Researcher: The target is a segment of serine/arginine repetitive matrix protein 1: MTKVNLEVIKPWITQRVTEILGFEDDVVIEFIFNQLEEKHPDSKMMQINLTGFLNGKNAREFMRDLWPLLLSAQDNIAGIPSAFLEQKKEEIKQRQIEQEKLASLKKIDDE

The starting design is an 80-residue minibinder: SSELARKFEEFVENYEDIDFEKFEEFLEELAREGVISEAEMRRFKYHLRVAKNYPKRVREQYLLAMLKSIRRRIDEFFAQ

Modelled complex:
Amino acid sequence: MTKVNLEVIKPWITQRVTEILGFEDDVVIEFIFNQLEEKHPDSKMMQINLTGFLNGKNAREFMRDLWPLLLSAQDNIAGIPSAFLEQKKEEIKQRQIEQEKLASLKKIDDE
Amino acid sequence: SSELARKFEEFVENYEDIDFEKFEEFLEELAREGVISEAEMRRFKYHLRVAKNYPKRVREQYLLAMLKSIRRRIDEFFAQ
């Protein structure tokens, strides 16, 4: 996992864990990060360690969703999951549209 | 206060051998001083009790996560 940009994945982890728990618990989120930063993270051991927080079903589903993101991120230069790259491209496009809209409004106000 | 910051740094320096009773007392002090809420204090105490049941290596990862979370709250409190 040394090629993976974990900081890009942290928002996804935060959102998913918060959805499962019903509140934000940054200790659990940081605990997940510490396990992922090991040289050879063990997905089954992580699942076991998370069972007490998420229950068995949720821990299994969380790891099922997390692990493909990590594997996808290993396969690209930026260390970013492929799904996140597509989402980022769309966000940039939307910001450009909003910037153009704001610029057009400013030209009208100058008159 | 500076005393809270000093006590915290002692726990950080010795995270591998944290005295759990003293750490619980520290969490209570943070709540009394308004650095954390009572709900947050109870949640940290829960995490501390869970951490006690893990093997040493996993317990250290867990304690480090707790300390990072507490530092954020201390930093936020003193930044105001």

Where do they meet?

Modeller: The site is mostly helical. Target residues Val27, Phe31 and Phe53 form a hydrophobic patch, with the acidic Asp25, Asp26, Glu30 and Glu38 around it. The binder faces it with helices 3 and 4 and the loop between them. Every structure and outcome here is computed, and none is measured.

Researcher: Each step is compared with the parent sequence, the best design so far. What does glutamine 61 to glutamate do?

Modeller: In helix 4, Gln61 rests against target Phe31 and Asn34, hydrogen bonds to Glu38, and makes a backbone hydrogen bond to Asn34. The substitution is computed to be unfavorable. Glu61 keeps the Phe31 contact and the backbone bond, but puts a negative charge beside Glu38, so repulsion probably replaces a hydrogen bond.

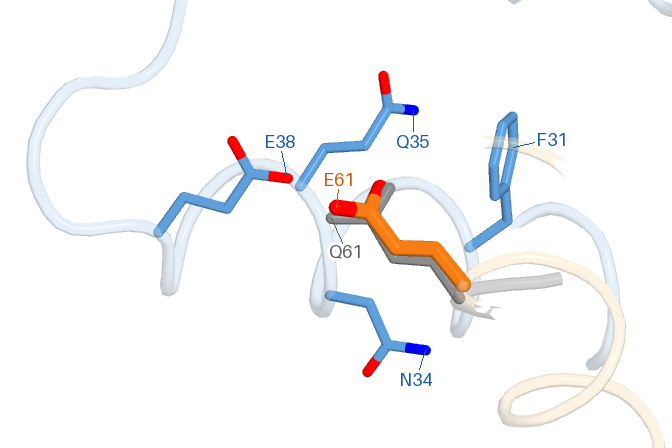
Glutamine 61 to glutamate, with the old side chain gray, the new one orange, and target residues including Phe31 and Glu38 blue. Only one of the repeated predictions is pictured each time, with dashes for its possible hydrogen bonds; some don't hold up in repeat predictions, and the text doesn't count them.

Researcher: And histidine 47 to arginine, in helix 3?

Modeller: His47 hydrogen bonds to target Asp25 and lies against Asp25, Val27 and Phe53. Arginine is expected to hurt. It touches Phe53 and forms a salt bridge with Asp25, but the Val27 contact goes, and binder Arg43 loses its own bridge to Asp25. The two arginines may compete for one carboxylate.

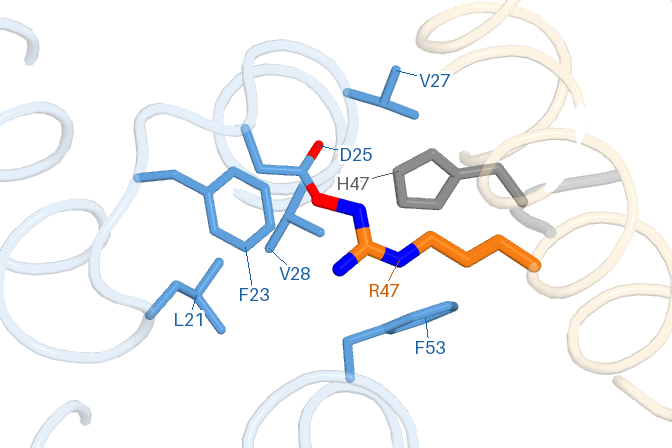
Histidine 47 to arginine, near target Asp25, Val27 and Phe53.

Researcher: What about arginine 72 to tyrosine?

Modeller: Arg72, in helix 4, forms a salt bridge with target Asp26. The substitution is computed to be about neutral, so the parent stays. Tyr72 makes no lasting contact. The bridge may be dispensable because binder Ser69 and Arg73 also engage Asp26.

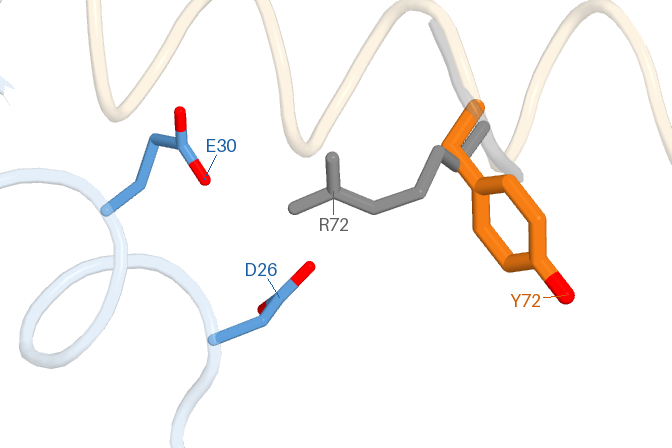
Arginine 72 to tyrosine, beside target Asp26 and Glu30.

Researcher: Suppose histidine 47 to tryptophan comes with alanine 65 to lysine.

Modeller: His47 spans target Asp25 and the hydrophobic patch, while Ala65, in helix 4, sits against Glu30 and Phe31. The pair is expected to hurt badly, and no reliable binding mode emerges. Both side chains grow, so crowding is plausible, though either could be responsible.

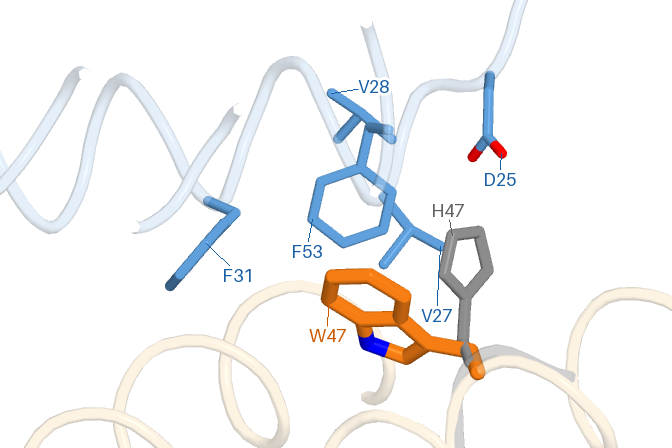
Histidine 47 to tryptophan, overlaid on the parent's pose near target Asp25, Val27 and Phe53.

Researcher: How about valine 58 to phenylalanine with glutamine 61 to serine?

Modeller: Both helix 4 residues touch target Phe31, and Gln61 also bonds to Asn34 and Glu38. No real change is expected, and neither is kept. Phe58 reaches target Met45 and Asn49 instead of Phe31. Ser61 retains Phe31 and the backbone bond to Asn34, but loses Glu38. Gains and losses may cancel.

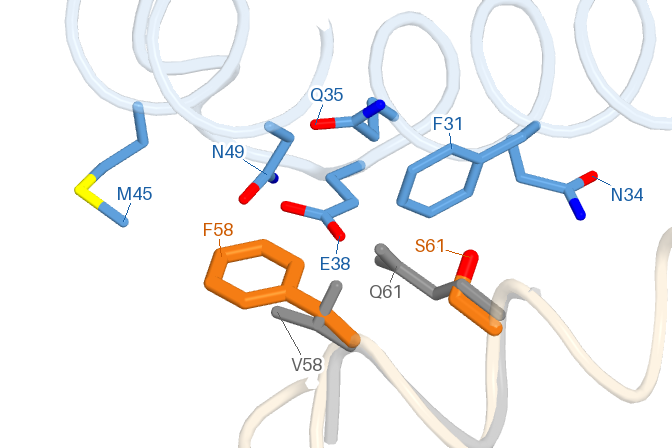
Valine 58 to phenylalanine and glutamine 61 to serine, with target Phe31, Asn34, Met45 and Asn49.

Researcher: What happens with arginine 43 to lysine and tyrosine 46 to phenylalanine?

Modeller: In helix 3, Arg43 lies on target Phe23 and pairs with Asp25, and Tyr46 touches Phe53. Together the substitutions are computed to be unfavorable. Lys43 bridges to Asp25 and Asp26 but leaves Phe23, and Phe46 holds no stable contact. Losing contact with either aromatic ring could explain it.

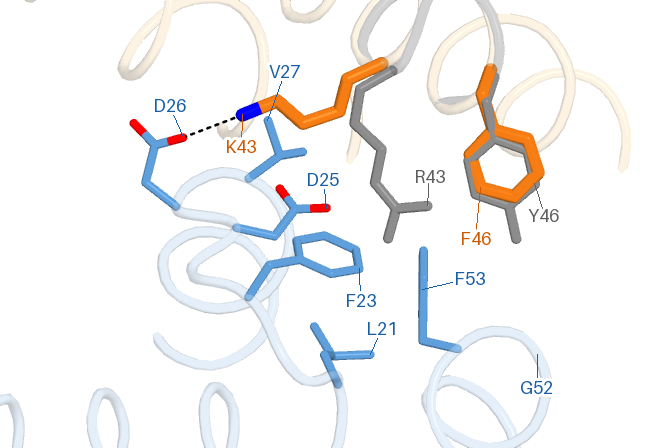
Arginine 43 to lysine and tyrosine 46 to phenylalanine, near target Phe23, Asp25 and Phe53.

Researcher: And glutamine 61 to glutamate with alanine 65 to asparagine?

Modeller: These binder residues flank target Phe31, with Gln61 reaching Glu38 and Ala65 touching Glu30. This step is computed to be strongly unfavorable, and the binder's placement becomes uncertain. Glu61 alone costs less, which suggests that the larger, polar Asn65 adds to the damage.

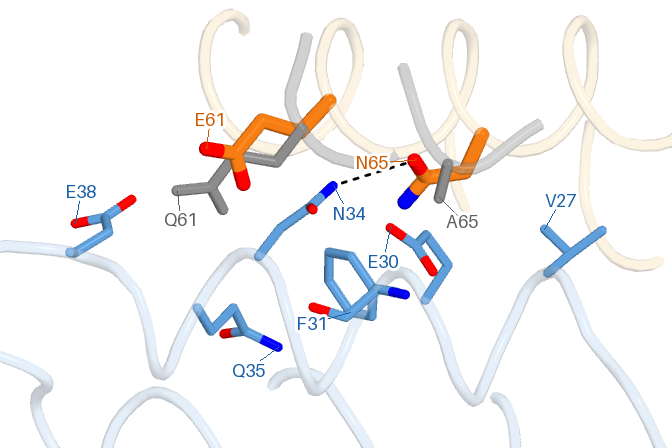
Glutamine 61 to glutamate and alanine 65 to asparagine, around target Glu30, Phe31 and Glu38.

Researcher: What of arginine 43 to tyrosine with serine 69 to threonine?

Modeller: Arg43 engages target Phe23 and Asp25, while Ser69, in helix 4, hydrogen bonds to Asp26. The combination is expected to hurt severely. There is no dependable complex to inspect. Tyrosine removes a charge suited to Asp25 and threonine adds a methyl group near Asp26, but their effects cannot be separated.

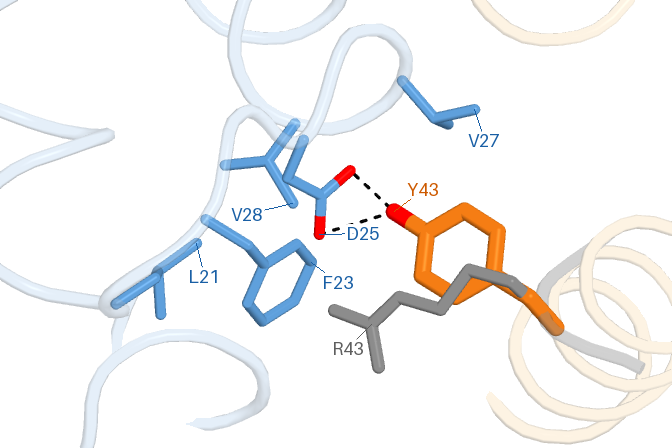
Arginine 43 to tyrosine, beside target Phe23 and Asp25.

Researcher: Consider arginine 43 to glutamate with tyrosine 62 to glutamate.

Modeller: Arg43 pairs with target Asp25, and Tyr62, in helix 4, covers Val27, Phe31 and Phe53. These substitutions are computed to be highly unfavorable, with no settled pose. One would put an acid beside an acid and the other a charge on the hydrophobic patch, and either might be enough.

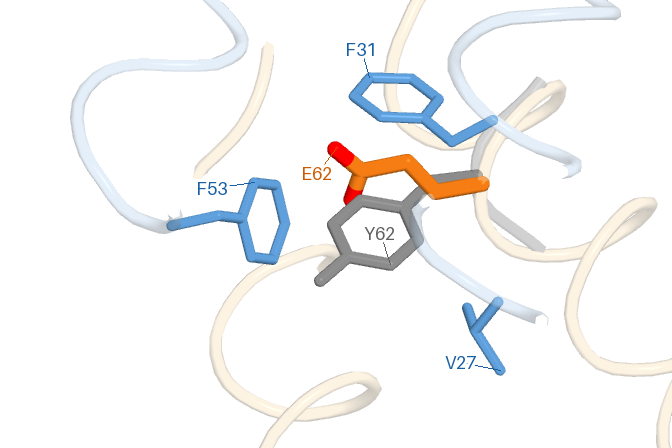
Tyrosine 62 to glutamate, overlaid on the parent's pose with target Val27, Phe31 and Phe53.

Researcher: How does arginine 43 to lysine fare with lysine 68 to glutamine?

Modeller: Arg43 contacts target Phe23 and Asp25, and Lys68, in helix 4, lies along Glu30 in a salt bridge. The step is expected to hurt. Lys43 leaves Phe23 and bridges to Asp26 instead of Asp25. Gln68 still touches Glu30 but trades the bridge for a hydrogen bond to Asn34. Both Lys43 variants lose Phe23, hinting that arginine's flat guanidinium group suits this spot, though neither isolates it.

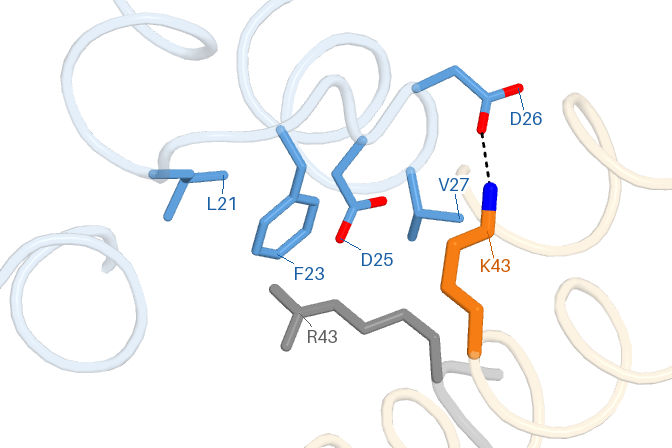
Arginine 43 to lysine, near target Phe23, Asp25 and Asp26.

Researcher: And leucine 64 to isoleucine with arginine 72 to lysine?

Modeller: In helix 4, Leu64 only grazes target Asn34, and Arg72 pairs with Asp26. The result is computed to be roughly neutral, leaving the parent unchanged. Ile64 also grazes Asn34, and Lys72 finds no steady partner. Binder Val50, Tyr54 and Tyr62 gain contacts at target Gly52 or Asn49, while Gln61 loses its backbone bond to Asn34 and Tyr62 leaves Val27. The Arg72 bridge again looks dispensable.

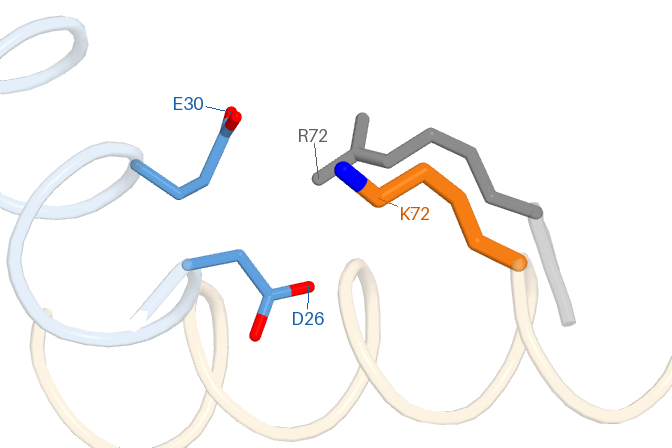
Arginine 72 to lysine, with target Asp26 and Glu30.

Researcher: What does tyrosine 54 to tryptophan do in the loop?

Modeller: Tyr54 rests on target Phe31 and hydrogen bonds to the backbone of Asn49. Tryptophan is computed to be unfavorable. It touches both Phe31 and Phe53 but loses that bond, so the tyrosine hydroxyl seems worth more than a larger ring.

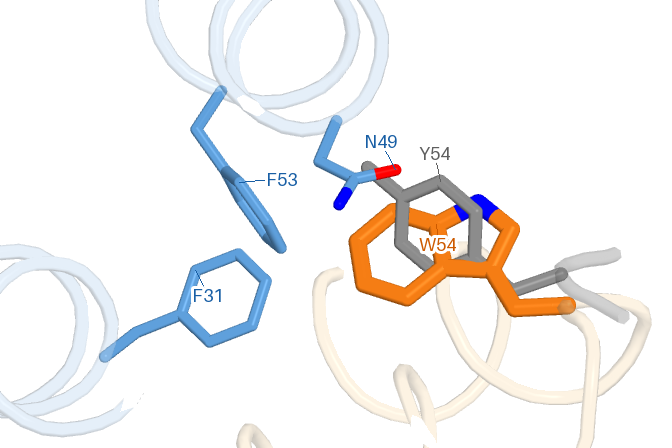
Tyrosine 54 to tryptophan, among target Phe31, Asn49 and Phe53.

Researcher: What about phenylalanine 26 to tyrosine with valine 58 to proline?

Modeller: Binder Phe26, in helix 2, has no regular target contact, and Val58 leans on target Phe31. The pair is expected to help and becomes the parent sequence. Tyr26 still makes no steady contact, and Pro58 only brushes Phe31 and Asn49, so their contacts don't explain the gain. Proline may stiffen the start of helix 4, or tyrosine may steady the fold.

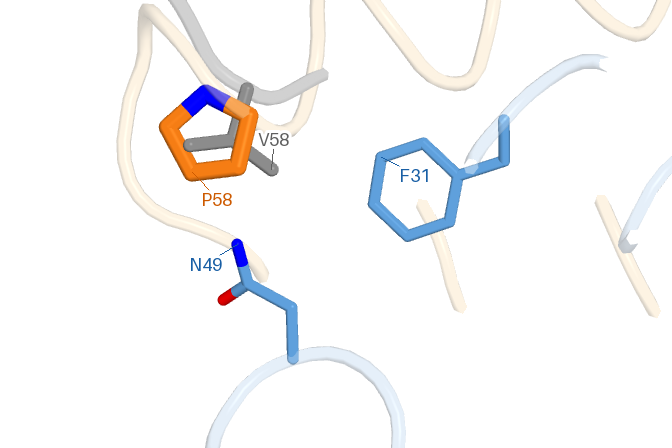
Valine 58 to proline, near target Phe31 and Asn49.

Researcher: And tyrosine 54 to tryptophan on this new parent?

Modeller: Tyr54 now lies against target Asn49 as well as Phe31, still bonding to the Asn49 backbone. Again the substitution is expected to hurt. Trp54 and binder Val50 gain contact with Phe53, but the hydrogen bond disappears. Binder His47, Lys68 and Arg72 also lose contacts with target Val27, Asn34 and Glu30, respectively. The bigger ring may shift the whole interface.

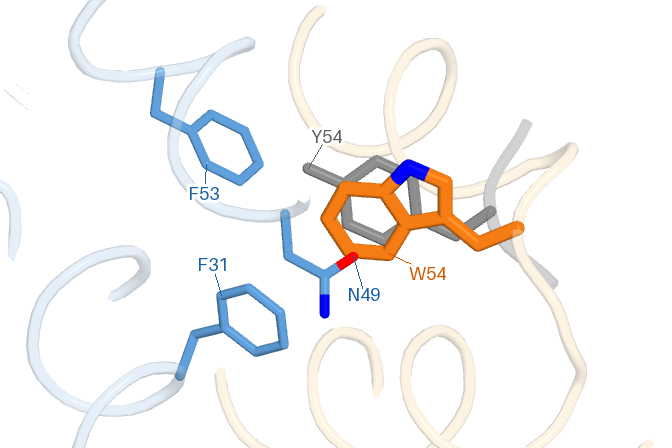
Tyrosine 54 to tryptophan in the new parent, with target Phe31, Asn49 and Phe53.

Researcher: Suppose glutamine 61 to phenylalanine joins tyrosine 62 to aspartate.

Modeller: Gln61 touches target Phe31, Asn34 and Gln35 and bonds to Glu38, while Tyr62 spans the hydrophobic patch. This is computed to be very unfavorable, with no trustworthy arrangement of the two chains. An acid replacing Tyr62 is again a suspect, although the bulk of Phe61 may contribute.

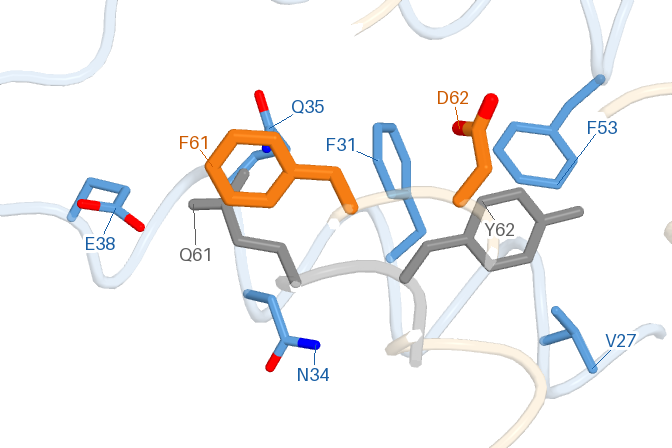
Glutamine 61 to phenylalanine and tyrosine 62 to aspartate, facing target Val27, Phe31, Glu38 and Phe53.

Researcher: How about alanine 65 to lysine with lysine 68 to asparagine?

Modeller: Ala65 sits against target Val27, Glu30 and Phe31, and Lys68 pairs with Glu30 and hydrogen bonds to Asn34. The step is expected to hurt greatly, and the binder finds no convincing position. Every variant that enlarges Ala65 shares this result, suggesting little room there, though each carries a second substitution.

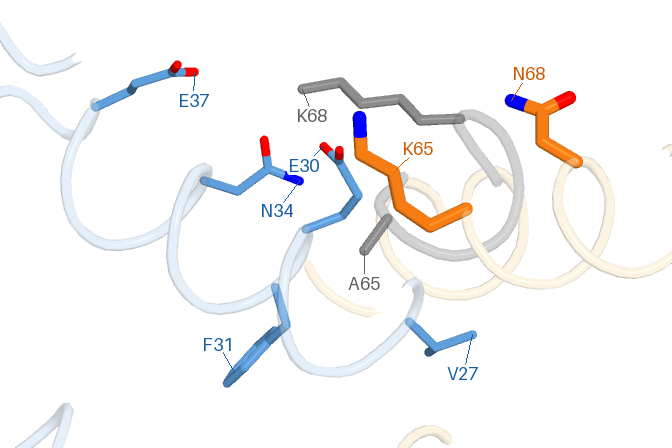
Alanine 65 to lysine and lysine 68 to asparagine, near target Val27, Glu30, Phe31 and Asn34.

Researcher: And glutamine 61 to leucine?

Modeller: Gln61 lies across target Phe31, Asn34 and Gln35, with its hydrogen bond to Glu38. Leucine is computed to be favorable and is kept. It gives up that bond but packs against all four residues and retains the backbone bond to Asn34. Nonpolar packing probably serves better here than a polar link, without the repulsion glutamate brings.

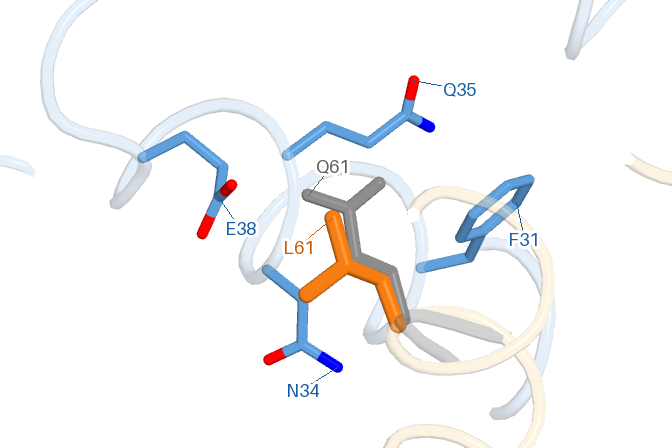
Glutamine 61 to leucine, against target Phe31, Asn34, Gln35 and Glu38.

Researcher: Which design comes out best overall?

Modeller: It carries phenylalanine 26 to tyrosine, valine 58 to proline and glutamine 61 to leucine: SSELARKFEEFVENYEDIDFEKFEEYLEELAREGVISEAEMRRFKYHLRVAKNYPKRPRELYLLAMLKSIRRRIDEFFAQ

It is predicted to bind far better than the starting design, and its modelled interface is confident.

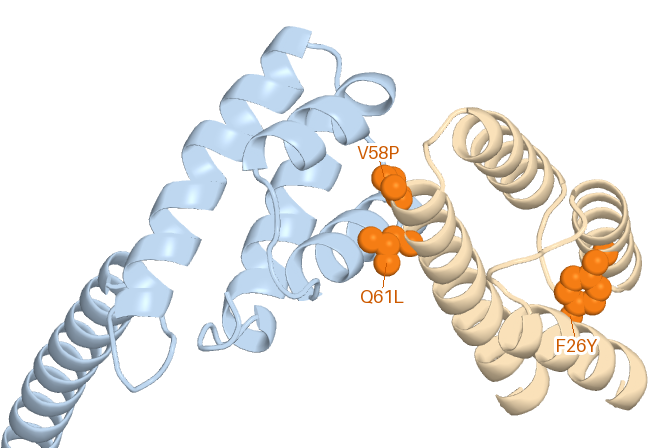
The final complex, with the target pale blue, the binder pale orange and the changed side chains as orange spheres.

Researcher: So what does this target want from a binder?

Modeller: The predictions favor covering target Val27, Phe31 and Phe53, here with binder Phe44, His47, Tyr54, Leu61, Tyr62, Ala65 and Met66. Position 54 prefers tyrosine, which bonds to the target's Asn49 backbone, and 61 prefers leucine. Paired substitutions suggest keeping 62 aromatic and 65 small, and support Pro58 together with Tyr26.

Around the patch, the target's acids meet positive or hydrogen-bonding binder residues: Arg43 and His47 at Asp25, Ser69 and Arg73 at Asp26, Lys68 near Glu30, and Arg57 at Glu38. Position 72 appears tolerant. The predictions argue against acids at 61 and probably 43 and 62, tryptophan at 54, and swapping His47 for an arginine that gains a salt bridge but gives up packing.